Editing an antibody Fv against a PRC-barrel protein

The target was a PRC-barrel domain-containing protein from Actinomycetes: MFEADDIRDWQGEDVVDVNGSKIGPFEQTYFDNTTEQPVFATVRIGLPGKRRYVFVPLDGARVSPKYVRVQWEKDVVKEAPYLEPEGELTGDQEPEIFEHFGYEYHRGATGERRLGRR

The starting heavy chain (HC) and light chain (LC), each numbered sequentially, were: VH: QVQLVQSGAEVRKPGASTKVSCKASGYTIKFGPIHWVRQAPGQGLEWMGIINLYNGNTTYAQKLQGRVTMTRDTSTSTVYMELSSLRSEDTAVYYCARELKIIFTDEYWLAYWGQGTLVTVSS VL: QSVLTQPSSVSGTPGQRVTISCSGSSSNIGAHGANWYQQLPGTAPKLLIYGNNIRASGVPDRFSGSKSGTSASLAISGLQSEDEADYYCAAKDSRSPRFVFGGGTKLTVL

Co-folded model of the target and the binder:
Amino acid sequence: MFEADDIRDWQGEDVVDVNGSKIGPFEQTYFDNTTEQPVFATVRIGLPGKRRYVFVPLDGARVSPKYVRVQWEKDVVKEAPYLEPEGELTGDQEPEIFEHFGYEYHRGATGERRLGRR
Amino acid sequence: QVQLVQSGAEVRKPGASTKVSCKASGYTIKFGPIHWVRQAPGQGLEWMGIINLYNGNTTYAQKLQGRVTMTRDTSTSTVYMELSSLRSEDTAVYYCARELKIIFTDEYWLAYWGQGTLVTVSS
Amino acid sequence: QSVLTQPSSVSGTPGQRVTISCSGSSSNIGAHGANWYQQLPGTAPKLLIYGNNIRASGVPDRFSGSKSGTSASLAISGLQSEDEADYYCAAKDSRSPRFVFGGGTKLTVL
């Protein structure tokens, strides 16, 4: 388990899968709007000009000096919902992100979205 | 809404095999764990096994090891359970069920259930 | 032979509160909590309670759940005739990817 401050300076650090295989560099942290805790990161994949930022859960992630290890296999992460380099996360994508990884998804009481950036 | 729709009822003779399908629709759920649970007439729920749609990994109930095979087709969001060397005590309703979890917790449950498939083994 | 232990039957009259117990271990209810399913005759199990005490969508608030250590309880207040069904507790195992079930409790509404 880690705190938001632990990941603030991770821009460009490697994210590796549960087995230690490299997925790609860390891009952005997404927070749960209700708990204000980091719950997903985006990871850059693909070649220049064809980049995608795939979502990966931080549930069970472990931080080391050189990388962040997540608890998912690279192939699962690479099939996850993604953003284009200048794309914005939409509320409609949120259920798909959670359910791709087998997590329950609920919106807030008045329909507000669950994920946000800082 | 996620729905799990199973194949129709079957009648089989002892020694035969049966293969039950479970197709998911709604959000894309081609990844994630699907459990199979059966219920003989007048009996309780019996866990048979799990297939992890992420990688196809399976774990089976020890009692059924060697007779049960679970497979997946991620392109159609469908899982299959095949039970071989059928016996009369395999007569049951067979359910598929999708496991969900609350992120950052150790809380798991079977959130979505198929309608069930009756498999009758009789001579 | 069920891993979780439930009473085989329970009864009550309309308006009463009834409880159904479920006894497990540190490797199931103790680790991952309990969930509860209702099964009406001829139908698939339906989720009632997950996370020990969270009601599934559409479940009346007269259904409630609780956990103490390695045991769980389902309570039904204001008992109604349509509550007559079989009730199962379940939990994820901590040592394997399996779910374990109670033997089921038949609730009769007199």

All structures and binding outcomes here were computed predictions, not laboratory measurements.

1. HC Phe31Ser was paired with HC Lys101Ile. Phe31 had rested against target Glu79 and His100, while Lys101 had formed a salt bridge with target Asp59, touched Tyr103 and paired its backbone with those of Gly102 and Glu104. Owing to these edits, the predicted complex weakened greatly, and the start remained the working design. The binder could not be placed reliably. Losing the salt bridge was a plausible cause, though either edit could have contributed.

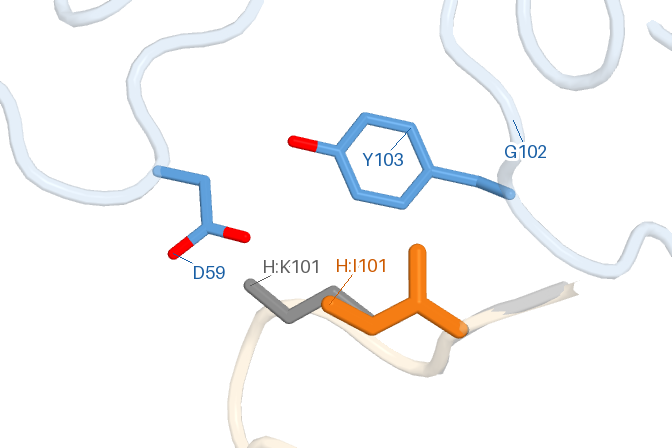
HC Lys101Ile is overlaid on the earlier pose, with the old side chain gray, the new one orange and target Asp59, Gly102 and Tyr103 blue. Each close-up shows one of several predicted models, with close polar atoms joined by dashes; the text follows the consensus of the predictions, so the two can differ.

2. HC Tyr27Phe and LC Tyr50Ile replaced tyrosines that had, respectively, touched target Glu99 and hydrogen-bonded to target Glu104. The pair rendered the binder less potent in the prediction and was dropped. Phe27 only grazed Glu99 and Ile50 made no lasting contact, suggesting that tyrosine better suited one or both acidic sites.

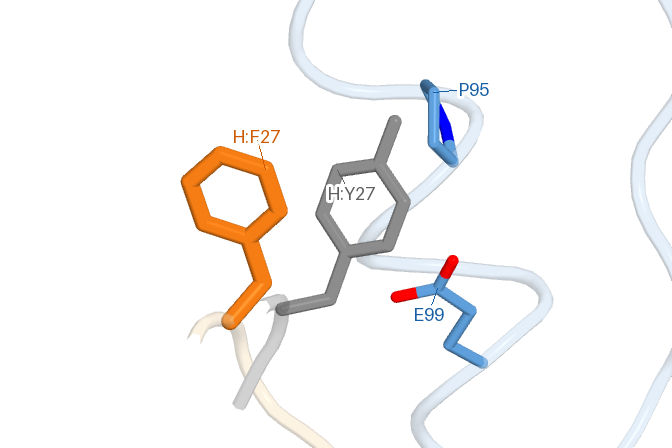
HC Tyr27Phe is shown beside target Pro95 and Glu99.

3. HC Tyr54Thr removed a ring that had lain against target Trp72 and Val76 and hydrogen-bonded to the His100 backbone. Against the working design, predicted binding was about unchanged, and the edit was not kept. Thr54 retained only Val76, HC Asn55 lost its bond to target Glu73, and HC Val2 reached target Glu99. The ring appeared dispensable.

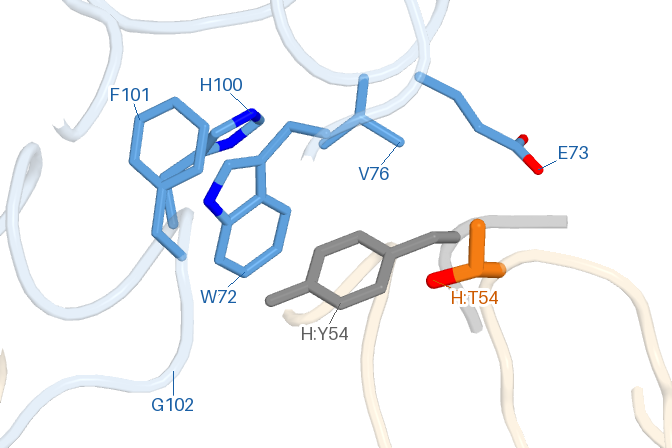
HC Tyr54Thr is shown with target Trp72, Glu73, Val76 and His100.

4. HC Phe104Glu came with HC Trp109Gln. Phe104 had nestled among target Pro38, Val39, Leu58 and Asp59, bonding to Asp59 through its backbone; Trp109 had touched target Glu104. With these edits made, the variant was expected to bind far worse and was discarded. No dependable pose emerged. A carboxylate beside Asp59 may have been repelled, but that edit was not tested alone.

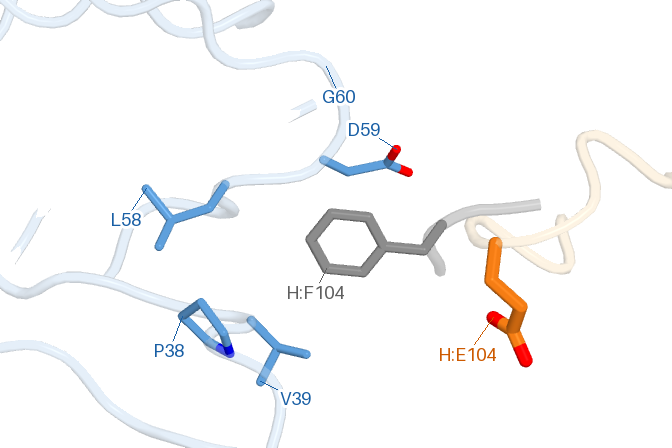
HC Phe104Glu is overlaid on the earlier pose near target Pro38, Val39, Leu58 and Asp59.

5. HC Leu100Met and HC Ile102Tyr altered the third HC binding loop, where Leu100 had touched target Gly102 and Ile102 had brushed target Tyr103 and Glu104. Owing to the pair, the modelled complex weakened sharply, and neither edit was kept. Met100 still met Gly102, while Tyr102 touched target Glu104 and His106 and hydrogen-bonded to Arg114. Despite further gains elsewhere, HC Ile103 lost target Phe40 and HC Phe104 lost target Pro38, so the loop may have sat less well.

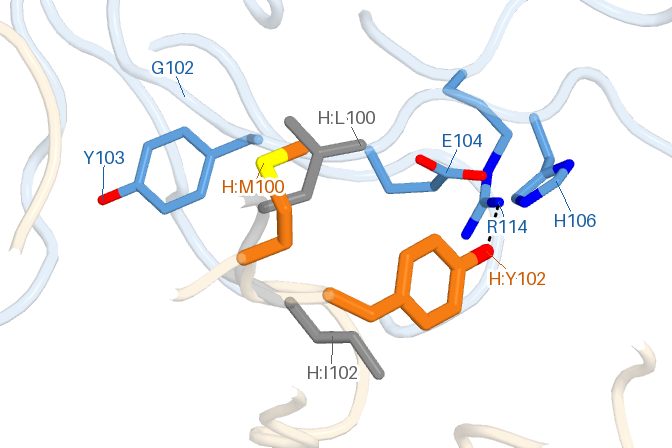
HC Ile102Tyr and Leu100Met are shown with target Gly102, Glu104, His106 and Arg114.

6. HC Glu107Tyr changed a residue with no consistent target contact. It rendered the binder more potent in the prediction and entered the working design. Tyr107 also stayed clear of the target, so contacts did not explain the gain. Removing a negative charge near an acidic target may have helped.

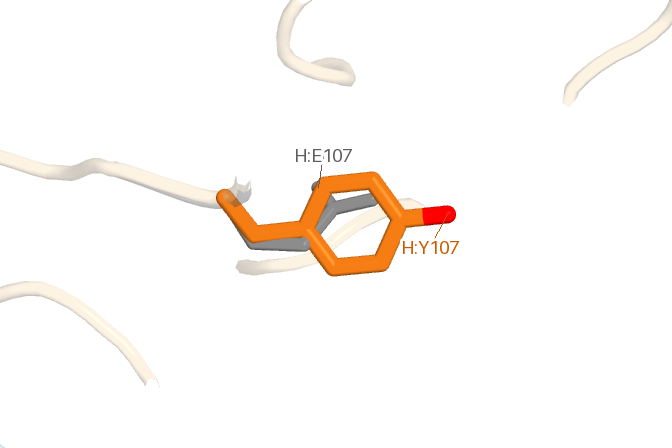
HC Glu107Tyr is shown with no target residue close enough to draw.

7. HC Phe104Ile was combined with LC Tyr50Phe. Phe104 had touched target Met1, Pro38, Val39, Leu58 and Asp59, and Tyr50 had hydrogen-bonded to target Glu104. Against the working design, this was predicted to be a far poorer binder, and it was dropped. Its placement was uncertain; the missing hydroxyl, isoleucine's branched shape or both may have been responsible.

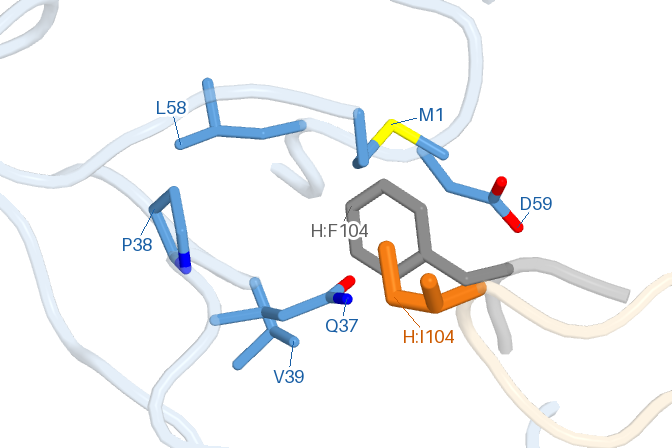
HC Phe104Ile is shown with target Met1, Pro38, Val39, Leu58 and Asp59.

8. HC Tyr54Leu and HC Asn55Lys changed neighbors: Tyr54 had touched target Val76 and His100, and Asn55 had skimmed target Glu73. With both edits made, the variant was expected to bind about equally well and was not adopted. Leu54 kept Val76, and Lys55 formed salt bridges with target Glu73 and Asp75. These perhaps only repaid the cost of stripping water from the charges.

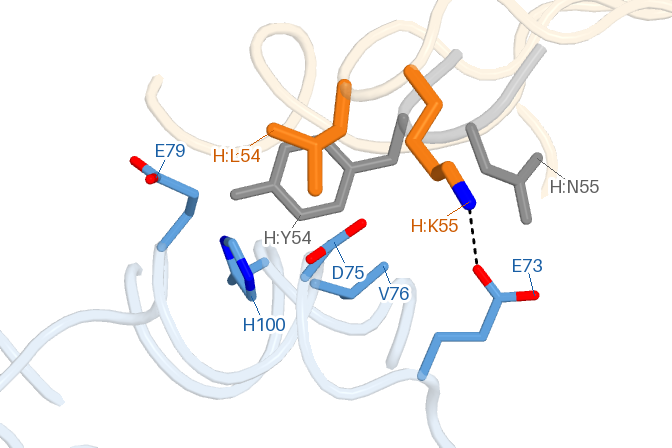
HC Tyr54Leu and Asn55Lys are shown with target Glu73, Asp75, Val76 and His100.

9. HC Phe104Trp enlarged the ring that had sat against target Met1, Pro38, Val39, Leu58 and Asp59. Owing to this edit, the computed complex weakened, so phenylalanine stayed. Trp104 kept most contacts, reached target Phe2 and hydrogen-bonded to the Pro38 backbone. Those contacts did not explain the decline, though the added bulk may have fitted awkwardly.

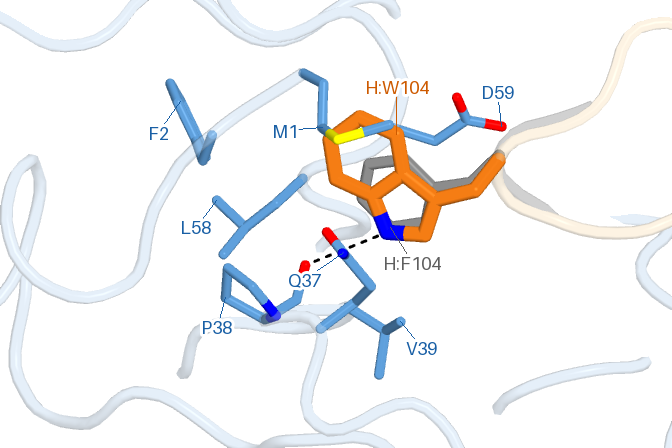
HC Phe104Trp is shown with target Met1, Phe2, Pro38 and Asp59.

10. HC Phe31Glu and HC Leu100Ile replaced residues that had touched target His100 and Gly102, respectively. They rendered the binder less potent in the model and were set aside. Glu31 shifted to target Trp72 and Val76, while Ile100 added target Tyr103 and Glu104. Placing a charge against nonpolar side chains may have outweighed those additions.

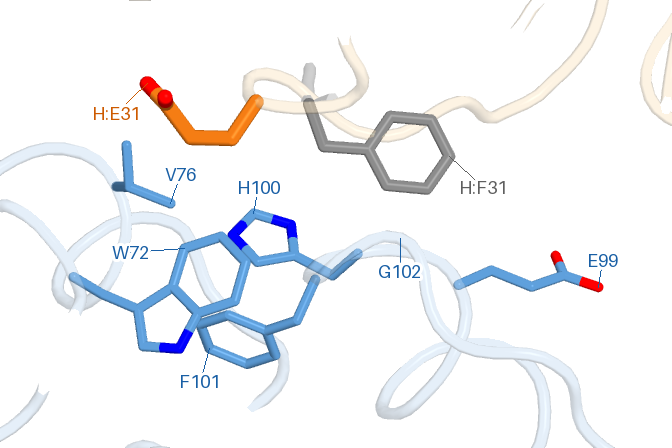
HC Phe31Glu is shown with target Trp72, Val76 and His100.

11. HC Phe104Asn came with LC Ala56Ser. Phe104 had occupied the patch around target Pro38 and Asp59, whereas Ala56 had no stable contact. Against the working design, the variant was predicted to be a better binder, and both edits were carried forward. Asn104 gave up the ring's packing but kept its backbone bond to Asp59 and hydrogen-bonded to the Pro38 backbone. HC Ile103 gained target Val39, and HC Tyr54 bonded to the target Gly102 backbone. A compact polar group probably suited the patch, although Ser56 could have contributed.

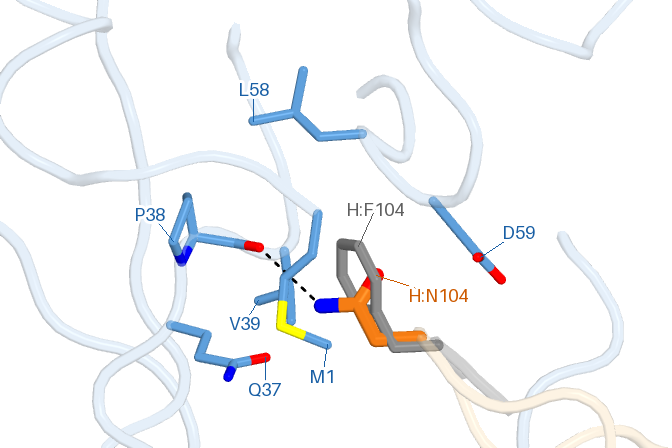
HC Phe104Asn is shown with target Pro38, Val39, Leu58 and Asp59.

12. HC Asn104His was paired with HC Trp109Arg. Asn104 had bonded to target Pro38 and Asp59, and Trp109 had leaned on target Glu104. With these edits made, the variant was expected to bind much worse and was rejected. His104 kept both bonds and Arg109 formed a salt bridge with Glu104, but HC Tyr27 lost target Glu96 and HC Tyr54 lost its bond to target His100. The contacts offered no clear reason for so large a fall.

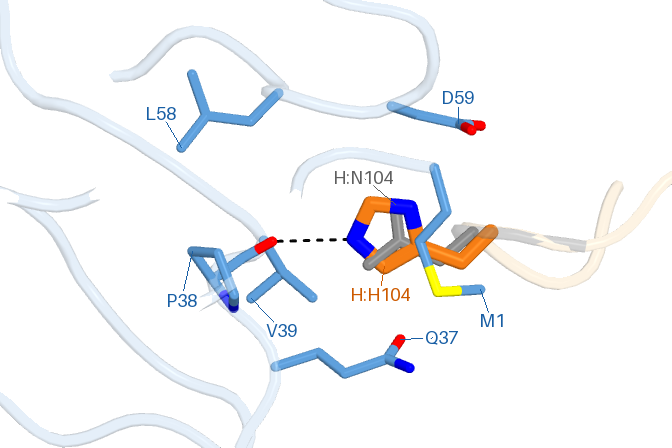
HC Asn104His is shown with target Gln37, Pro38 and Asp59.

13. HC Leu100Tyr and HC Trp109Leu changed residues that had touched target Gly102 and Glu104, respectively. Owing to the pair, the predicted complex strengthened, and this became the working design. Tyr100 hydrogen-bonded to target Glu99 and lay along Gly102, Tyr103 and Glu104, while Leu109 kept its contact. HC Arg98 gained a salt bridge with Glu99, although HC Tyr54 lost contacts. Moving aromatic bulk from HC position 109 to 100 may have seated the loop better.

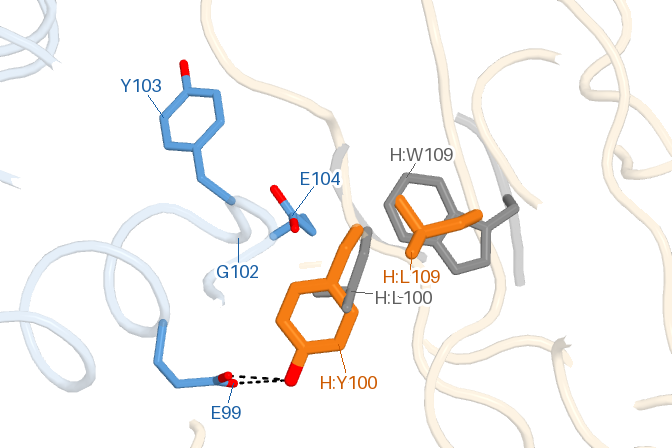
HC Leu100Tyr and Trp109Leu are shown with target Glu99, Gly102, Tyr103 and Glu104.

14. HC Phe31Tyr accompanied HC Ile103Leu. Phe31 had touched target Val76, Glu79 and His100; Ile103 had fitted against target Val39, Phe40, Asp59 and Tyr103. The edits rendered the binder less potent in the prediction and were dropped. Tyr31 hydrogen-bonded to Glu79 and Leu103 added target Phe98, so lost contacts were not the explanation. Isoleucine's shape may have fitted better.

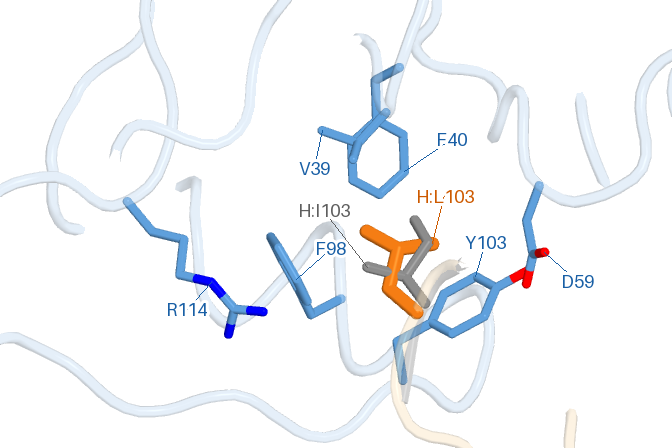
HC Ile103Leu is shown with target Val39, Phe40, Asp59, Phe98 and Tyr103.

15. HC Phe31Tyr returned with HC Tyr100Asn. Phe31 had met target Val76, Glu79 and His100, and Tyr100 had covered target Glu99 and Gly102 through Glu104. Against the working design, predicted binding was essentially unchanged, and neither edit was adopted. Tyr31 again bonded to Glu79, and Asn100 bonded to Glu99 and Glu104. These gains may have been offset as HC Arg98 lost its salt bridge and LC Tyr50 its hydrogen bond.

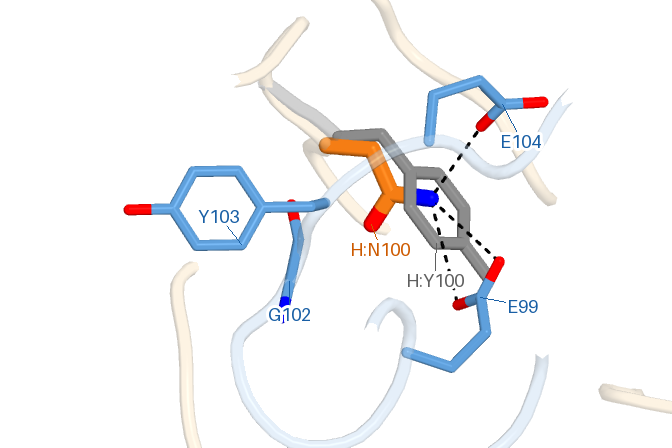
HC Tyr100Asn is shown with target Glu99, Gly102, Tyr103 and Glu104.

16. HC Lys101Phe replaced the lysine that had bridged to target Asp59, touched Tyr103 and made backbone bonds with Gly102 and Glu104. With this edit made, the variant was expected to bind far worse, so lysine stayed. No trustworthy pose resulted. As in variant 1, a nonpolar side chain apparently could not replace the positive charge.

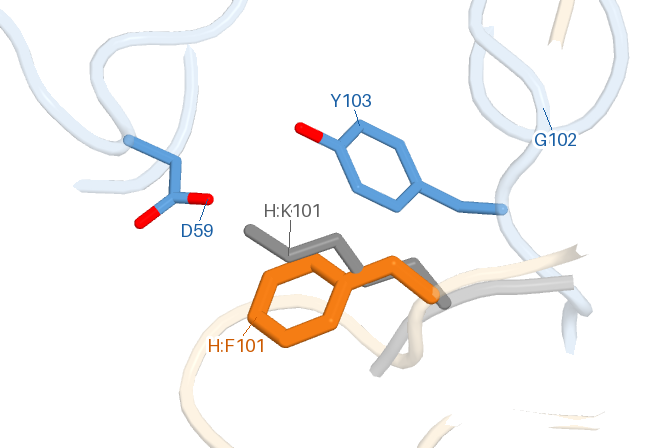
HC Lys101Phe is shown with target Asp59, Gly102 and Tyr103.

The best design was variant 13, carrying HC Leu100Tyr, Phe104Asn, Glu107Tyr and Trp109Leu, plus LC Ala56Ser. It had a confidently modelled interface and was predicted to bind far better than the start.

Its sequence was: VH: QVQLVQSGAEVRKPGASTKVSCKASGYTIKFGPIHWVRQAPGQGLEWMGIINLYNGNTTYAQKLQGRVTMTRDTSTSTVYMELSSLRSEDTAVYYCAREYKIINTDYYLLAYWGQGTLVTVSS VL: QSVLTQPSSVSGTPGQRVTISCSGSSSNIGAHGANWYQQLPGTAPKLLIYGNNIRSSGVPDRFSGSKSGTSASLAISGLQSEDEADYYCAAKDSRSPRFVFGGGTKLTVL

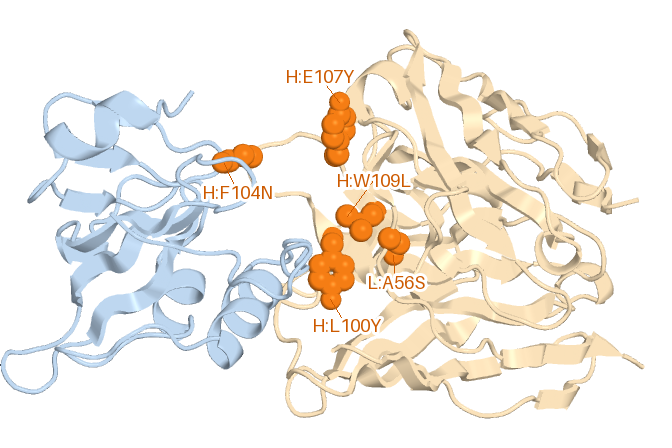
The whole final complex is shown with the target pale blue, the binder pale orange and side chains that differ from the start as orange spheres.

The predictions favored an interface carried by the third HC binding loop. Its clearest requirement was HC Lys101, facing target Asp59 and pairing its backbone with target Gly102 and Glu104. Around it, they favored HC Ile103 against target Val39 and Phe40, a compact neutral hydrogen-bond donor at HC 104, and tyrosine at HC 100 together with leucine at HC 109. Tyrosine also outperformed glutamate at HC 107 without steady contact. HC Tyr27, Phe31 and Arg98 and LC Tyr50 supported the loop, while HC 54 tolerated smaller side chains.

The predictions argued against nonpolar residues at HC 101 and tryptophan at HC 104. Less certainly, because the edits came in pairs, they disfavored glutamate at HC 31 or 104, extra bulk at HC 102 and loss of the LC Tyr50 hydroxyl. Added contacts alone were a poor guide to predicted binding.